Q: What chemical problem does this site pose?

A: The target, a flavodoxin-like domain-containing protein from Eubacteriales, presents a greasy helical surface bordered by loops with charged and aromatic side chains. A binder has to shield the nonpolar part from water without stranding charges, its own or the target's. All structures and binding effects here are computed predictions, not experimental measurements.

Q: The target sequence is: MNILILYSSRYGATEKCAQFIMEGLKGKADITNLNETEPGDIDRYDIILLGGGIYAGKLQNNITRFIKANEECLRSKKVGMFICCKEGDKVAEYIIANVPNWTINELFVLEHVGYEINLERMNRLEKFLMKSIFKIKENYSQLNHDSIDKIIKKINELSQ
The starting minibinder, 77 residues long, is: NILPFSEKDKKVLRKFLRKKLPHSKKKISLGSVFDEFEAQNDDLSPNVKAVIKFLRRNFPFMEDKVDGFQKLIKLLE

Predicted starting complex, target first:
């Protein structure tokens, strides 16, 4: 089975989760960051894992646009999602608001995988607010490894 | 000034934050706080909206960062 891990990362947490997932897979997977490049021909993949963060209460536009543009192709495949956000109990609410109904009902996995603050990716005003006003001077990372392991297990089971 | 806000936007945001800050014993999501603010103020500049968006994305609850919001209020003065 051909596996694609396709993610959109703004602050690095989704990228770290994608890398942990790929490292745990028994088979080979291709990995693509939508912020940097487009995926090639997605028809060749049997399993597609989508990863994104919540931006202003919504799933990142790159991921929602990809789903909408490739809806017919994706419906013939095993699609899963992993989501980075602080409010893990709201993941289903965010996804229902942002993706077609068939996507929600047919995902082989939907997991909240954690959240991360990456100061290096913030602009000058954002860094000032975090460091000087809110006293957050170091990167923050809290990844849900149980959820990451669940995704790995599910993909390894499907790809056998 | 450090914040790229108009004096009108500073005044409006400062007064709103002062009103909300005493509710620290009840967990209120920062998203809910700023949804209420934006519902009450329909002409906010893009700069104010960008800062609010950044804050709600990074902090789930206002009471976890009371000292930070107090400093922000002073900066809006």
């Amino acid at each position: 089975m051909n596996i694609l891990i396709l993610y959109s990362s703004r602050y690095g947490a989704t990228e770290k989760c994608a890398q942990f997932i790929m490292e745990g897979l028994k088979g080979k997977a291709d990995i693509t960051n939508l912020n940097e490049t487009e995926p090639g021909d997605i028809d060749r993949y049997d399993i597609i894992l989508l990863g994104g963060g919540i931006y202003a209460g919504k799933l990142q536009n790159n991921i929602t646009r990809f789903i909408k543009a490739n809806e017919e192709c994706l419906r013939s495949k095993k699609v899963g999602m992993f989501i980075c956000c602080k409010e893990g109990d709201k993941v289903a609410e965010y996804i229902i608001a942002n993706v077609p109904n068939w996507t929600i009902n047919e995902l082989f996995v939907l997991e909240h995988v954690g959240y991360e603050i990456n100061l290096e990716r913030m602009n000058r005003l954002e860094k000032f607010l975090m460091k000087s006003i809110f006293k957050i001077k170091e990167n923050y990372s809290q990844l849900n490894h149980d959820s990451i392991d669940k995704i790995i297990k599910k993909i390894n089971e499907l790809s056998q | 000034n450090i914040l790229p806000f108009s004096e009108k936007d500073k005044k409006v945001l400062r007064k709103f934050l002062r009103k909300k800050l005493p509710h620290s014993k009840k967990k209120i999501s920062l998203g809910s706080v700023f949804d209420e603010f934006e519902a009450q103020n329909d002409d906010l500049s893009p700069n104010v909206k960008a800062v609010i968006k950044f804050l709600r994305r990074n902090f789930p609850f206002m009471e976890d960062k009371v000292d930070g919001f107090q400093k922000l209020i002073k900066l809006l003065e």
In round one, binder Phe59 goes to Val and Leu72 to Tyr. What happens?

A: These sit in the binder's third and fourth helices. The starting design has no reliable placement on the target, so its residues have no known contacts. The pair is inferior by the score and also fails to settle, so the start remains the current lead.

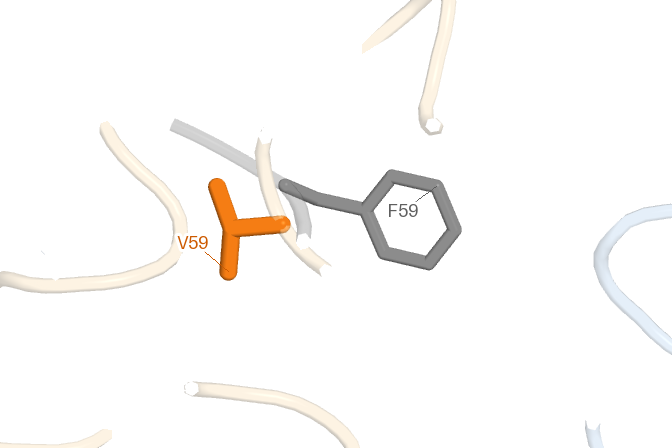
Phe59 to Val is overlaid with no target residue near enough to draw; in close-ups, old side chains are gray, new ones orange and target residues blue. Dashes in these pictures mark polar contacts in a single prediction; the description keeps to bonds found in a majority of the models.

Q: What about Arg57 to Asn with Gly68 to Ala?

A: These remove a positive charge from helix three and add a methyl group to helix four. The calculation disfavors them, and the binder's placement stays uncertain.

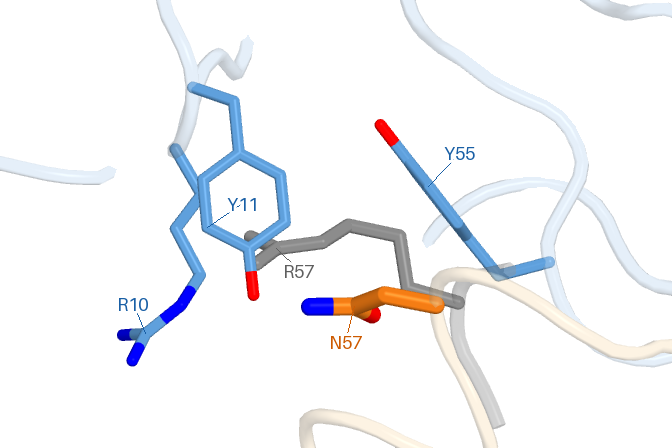
Arg57 to Asn is overlaid beside target Arg10, Tyr11 and Tyr55.

Q: And Phe54 to Ile with Gly68 to Leu?

A: Helix three trades a ring for a branched chain, while helix four gains bulk. Together they are predicted to weaken binding, with no dependable contacts to say why.

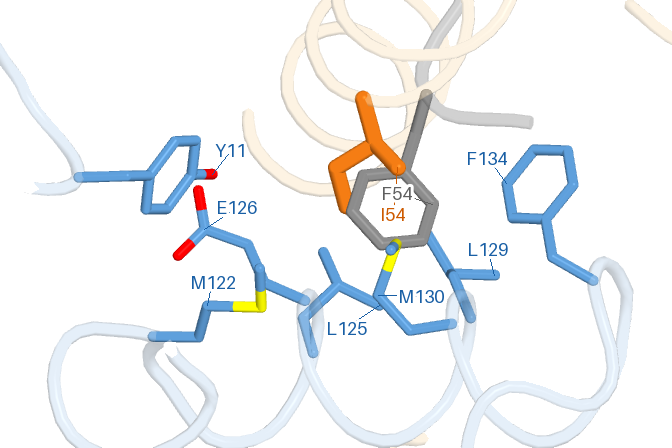
Phe54 to Ile is shown with target residues including Tyr11, Met122, Leu129 and Met130.

Q: How does Gly68 to Ala fare alone?

A: Alanine generally suits a helix better than glycine does. Here it is computed to be unfavorable, and the binder still has no definite position.

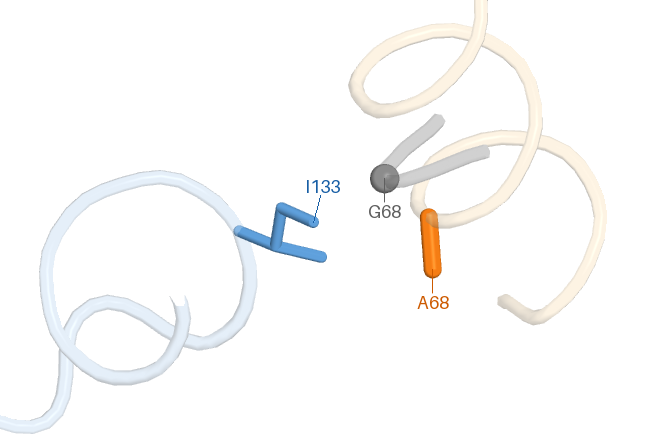
Gly68 to Ala is overlaid beside target Ile133.

Q: What of Leu55 to Val with Phe59 to Tyr?

A: Both lie in helix three, where one side chain shortens and the other gains a hydroxyl. The variant is inferior by the score and yields no trustworthy interface.

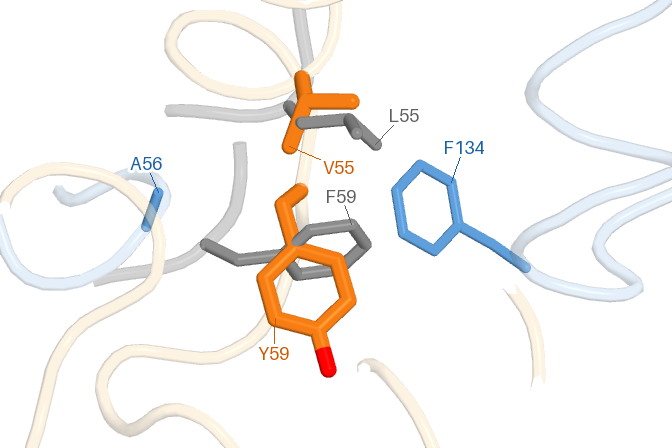
Phe59 to Tyr and Leu55 to Val are overlaid beside target Ala56 and Phe134.

Q: Suppose Leu55 goes to Trp and Gly68 to Tyr?

A: That puts large rings on helices three and four. The calculation disfavors the pair, and the added aromatic surface brings no settled placement.

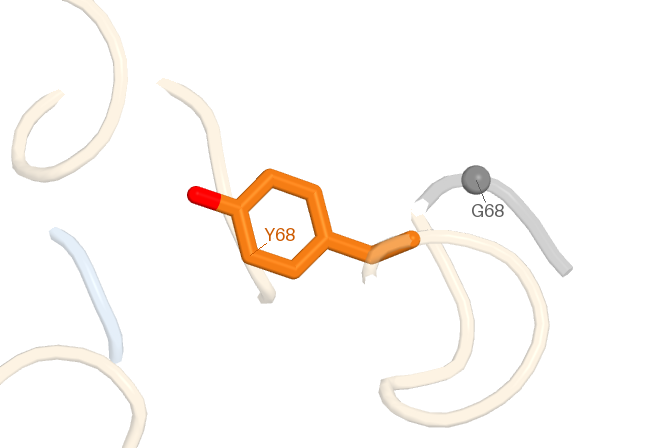
Gly68 to Tyr is overlaid with no target residue within drawing distance.

Q: What does Arg57 to Ser do?

A: It swaps a long cation for a small polar group. This is predicted to weaken binding, for reasons the uncertain structure cannot reveal. The start is still the current lead.

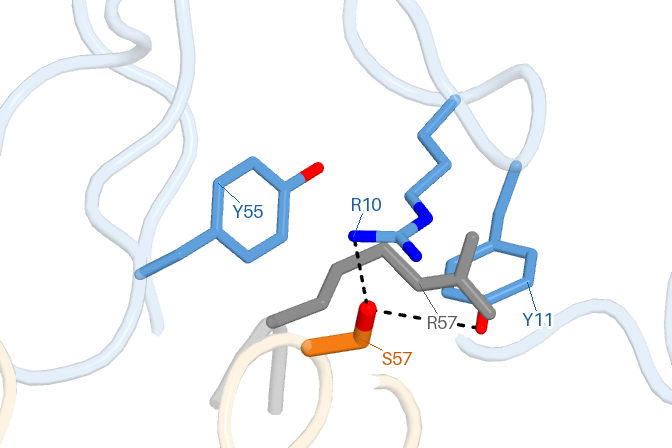
Arg57 to Ser is overlaid near target Arg10, Tyr11 and Tyr55.

Q: How about Gly31 to Ala with Lys71 to Arg?

A: These lie in helices two and four, with no contacts yet assignable. The pair is superior by the score and becomes the current lead, now with a credible placement. Arg71 hydrogen-bonds to the backbone of target Ile133 and rests against Ile133 and Lys135, despite the latter's like charge. Ala31 makes no lasting contact. Arginine's guanidinium may anchor the end of the target helix, and alanine may steady the binder's fold, but their shares cannot be separated.

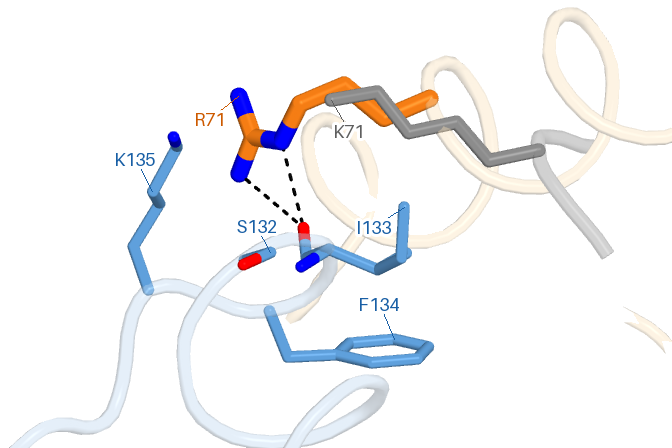
Lys71 to Arg is shown with target Ser132, Ile133, Phe134 and Lys135.

Q: What follows from Phe54 to Tyr with Arg57 to Lys?

A: Phe54 lies against target Met122, Glu126, Leu129 and Met130, whereas Arg57 has no consistent partner. The edits are predicted to weaken binding greatly, and the placement is lost. A hydroxyl may be costly to bury in that mostly nonpolar patch, though the lysine could contribute too.

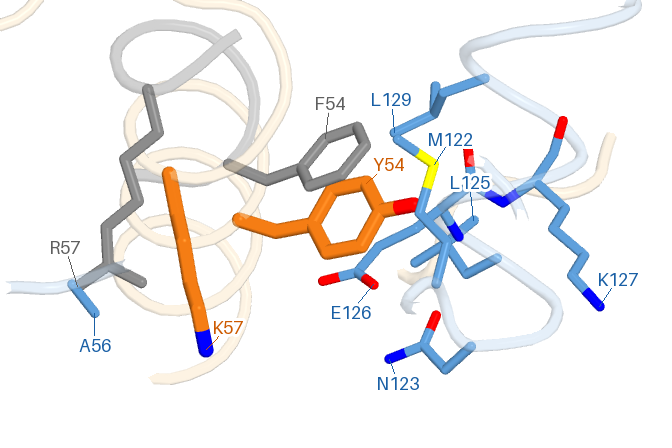
Phe54 to Tyr and Arg57 to Lys are overlaid near target residues including Ala56, Met122, Glu126 and Leu129.

Q: And Phe59 to Pro with Arg71 to Tyr?

A: Phe59 covers target Met130, Phe134 and Ile136, and Arg71 supplies the hydrogen bond to target Ile133. The combination is computed to be unfavorable and has no reliable placement. Proline removes a ring and may distort the helix, while tyrosine probably cannot reproduce arginine's bond.

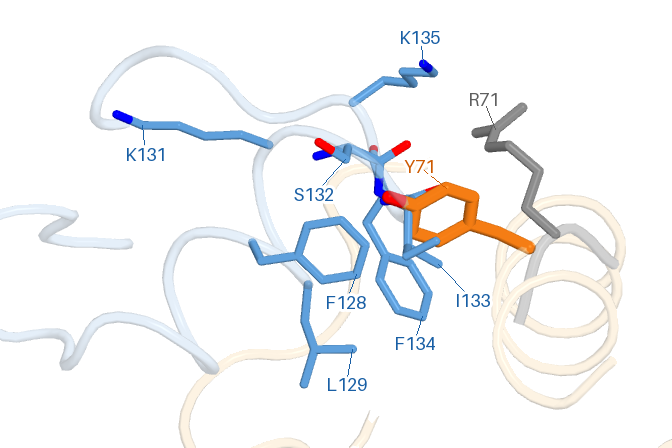
Arg71 to Tyr is overlaid near target residues including Ser132, Ile133, Phe134 and Lys135.

Q: What about Arg57 to Asp with Phe61 to Met?

A: Neither of these helix three residues holds a steady contact. The calculation favors the pair, which becomes the current lead. The binder shifts: Asp57 meets target Tyr55, and Met61 reaches target Tyr115, Ile117, Met130 and Ile136. Binder Met62 and Leu72 pick up target Phe134 and Ile133 respectively, while binder Phe54 leaves target Met122, and binder Lys65 and Phe69 leave Phe134. Flexible methionine may fit where a rigid ring does not, and an acid may suit the vicinity of target Arg10, but neither edit is isolated.

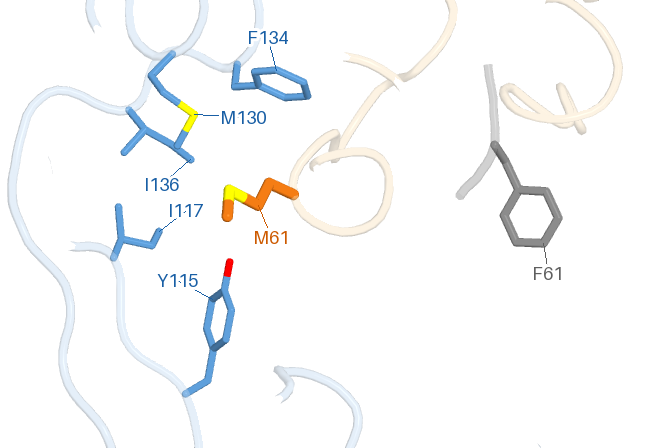
Phe61 to Met is overlaid among target Tyr115, Ile117, Met130, Phe134 and Ile136.

Q: How do Leu55 to Lys and Met62 to Leu fare?

A: Leu55 touches target Ile133 and Phe134, and Met62, in the loop after helix three, also touches Phe134. This variant is far inferior by the score, and its position becomes uncertain. Pressing a charge against those greasy residues is a plausible cause, although the branched Leu62 may also fit poorly.

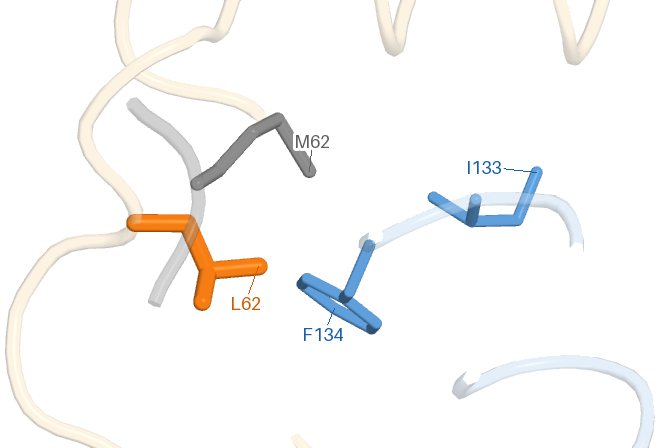
Met62 to Leu is overlaid beside target Ile133 and Phe134.

Q: What of Leu3 to Phe with Leu72 to Tyr?

A: Leu3, in the binder's opening loop, only grazes target Leu125 and Leu129, while Leu72 sits against target Ile133. The pair is strongly disfavored by the calculation, and no dependable placement survives. The rings may be too bulky, or tyrosine may disturb the binder's own packing.

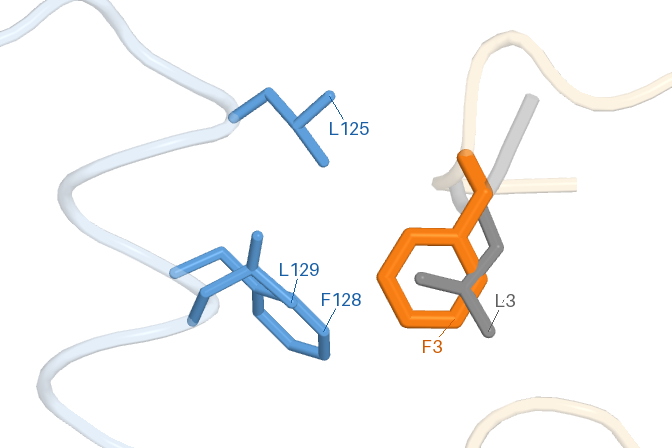
Leu3 to Phe is shown with target Leu125, Phe128 and Leu129.

Q: What does Asn58 to Phe do?

A: Asn58, in helix three, lays a polar amide against target Phe134. The edit is predicted to strengthen binding and is carried into the current lead. Phe58 spans target Tyr11, Ile117, Met122, Met130 and Phe134. Binder Phe54 regains target Met122, binder Ile2 reaches target Arg124, and binder Met61 meets target Lys86. This single edit is readily interpreted: the ring probably fills a hydrophobic hollow that the amide serves poorly.

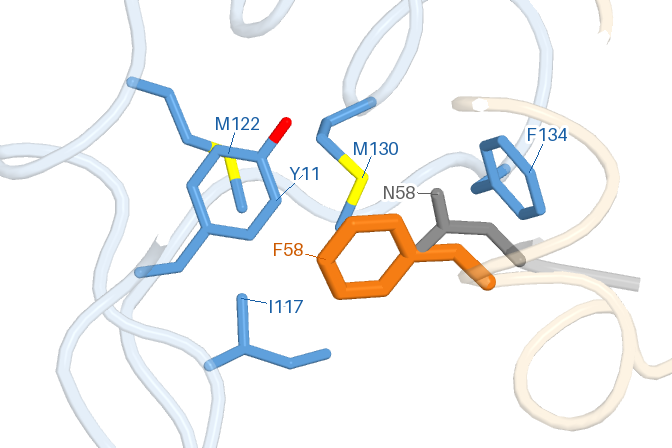
Asn58 to Phe is shown among target Tyr11, Ile117, Met122, Met130 and Phe134.

Q: And Leu55 to Phe?

A: Leu55 still lies against target Ile133 and Phe134. The change is computed to be unfavorable. Phe55 keeps those same partners, and binder Ile2 loses target Arg124. The extra bulk apparently finds nothing new to cover and may nudge the binder aside.

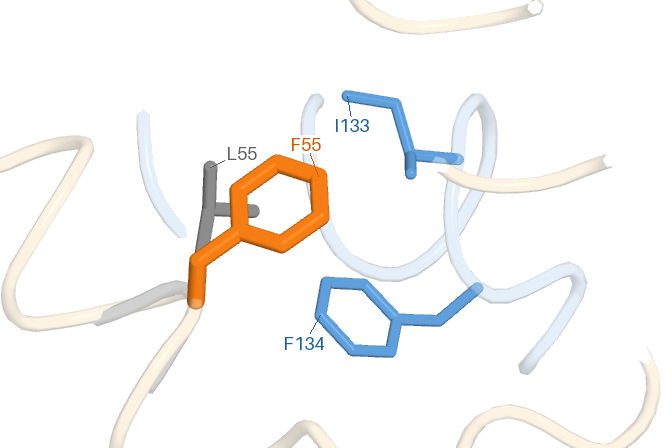
Leu55 to Phe is shown with target Ile133 and Phe134.

Q: What happens with Leu3 to Lys and Val51 to Ile?

A: Leu3 brushes target Leu125 and Leu129, and Val51, in helix three, touches Leu129. The result is inferior by the score. Lys3 has no stable partner and binder Ile2 loses target Arg124, although Ile51 adds Leu125 and binder Asp57 forms a salt bridge with target Arg10. Loosening of the opening loop may outweigh those gains, but the contacts do not settle it.

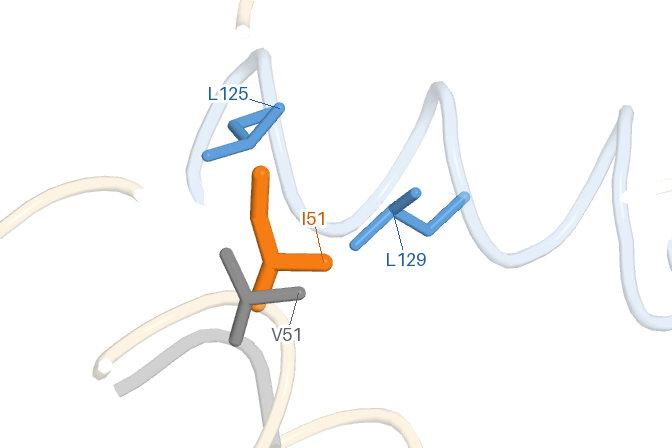
Val51 to Ile is shown with target Leu125 and Leu129.

Q: How about Met62 to Phe with Gly68 to Ala?

A: Met62 contacts target Phe134, and Gly68 scarcely reaches target Ile133. The calculation favors this pair, making it the current lead. Phe62 covers target Met130, Phe134 and Ile136, and Ala68 touches Phe134. Binder Val51 gains target Leu125, binder Leu55 gains target Leu129, and Asp57 pairs with target Arg10, while binder Met61 gives up target Ile117 and Ile136. The edits seem to enclose Phe134 more fully. Ala68 alone is disfavored in the unsettled starting design, so its value may depend on context, or Phe62 may carry the gain.

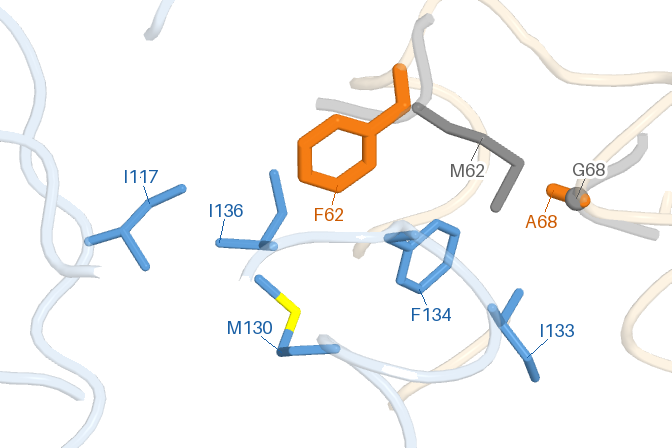
Met62 to Phe and Gly68 to Ala are shown with target Ile117, Met130, Ile133, Phe134 and Ile136.

Q: What of Met61 to Leu with Glu63 to Ser?

A: Met61 leans on target Lys86 and Tyr115, and the loop residue Glu63 lies near the like-charged target Glu87. The edits are predicted to weaken binding. Leu61 keeps only Tyr115, and Ser63 has no regular partner. Leucine's shorter reach may cost more than removing the repulsion returns.

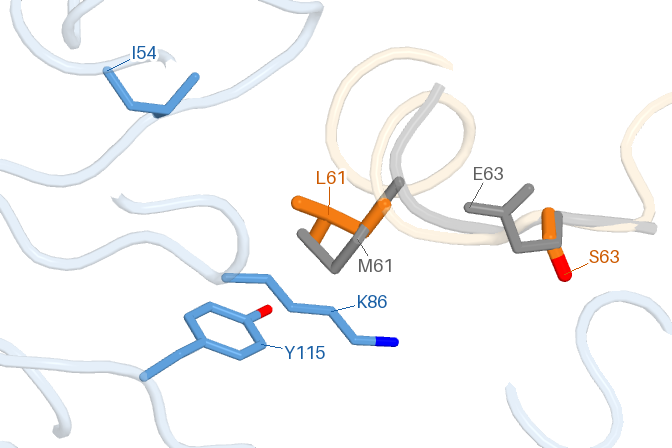
Met61 to Leu and Glu63 to Ser are shown with target Ile54, Lys86 and Tyr115.

Q: And Lys53 to Arg with Glu63 to Ser?

A: Each sits near a like charge, Lys53 in helix three by target Arg10 and Glu63 by target Glu87. The pair is computed to be unfavorable, and neither new residue holds a contact. The contacts do not explain this. Both variants carrying Ser63 fall behind, so Glu63 may have some unseen value.

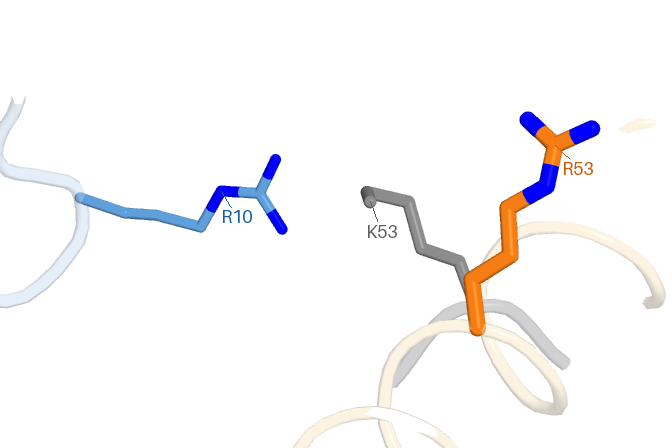
Lys53 to Arg is shown with target Arg10.

Q: Which design stands best overall?

A: The one from round seventeen, which carries Ala31, Asp57, Phe58, Met61, Phe62, Ala68 and Arg71. It is far superior to the start by the score, and its interface is predicted with confidence.
Its sequence is: NILPFSEKDKKVLRKFLRKKLPHSKKKISLASVFDEFEAQNDDLSPNVKAVIKFLRDFFPMFEDKVDAFQRLIKLLE

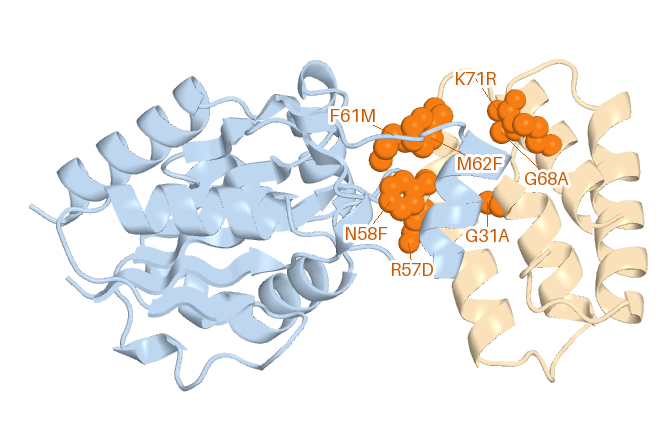
The final complex shows the target in pale blue and the binder in pale orange, with side chains that differ from the start as orange spheres.

Q: What does this target want from a binder?

A: The predictions favor a hydrophobic face over target Leu129, Met130, Ile133 and Phe134. Binder Phe54, Phe58 and Phe62 all meet Met130, and Phe58, Phe59 and Phe62 gather around Phe134, with the ring at 58 the best-supported gain. Aliphatic side chains fill in at binder Val51, Leu55, Ala68 and Leu72, and flexible Met61 reaches target Lys86 and Tyr115. Binder Leu75 and the first three residues cover target Phe128.

At the rim, the favored design has an acid at binder position 57, which pairs with target Arg10 and makes a backbone hydrogen bond with target Ala56, and an arginine at 71 for the backbone of target Ile133.

The predictions argue against a ring in place of binder Leu55. More tentatively, since these edits come in pairs, they argue against charge at binder positions 3 or 55, tyrosine at 54 or 72, proline at 59, and trimming Glu63 merely because a like charge is near.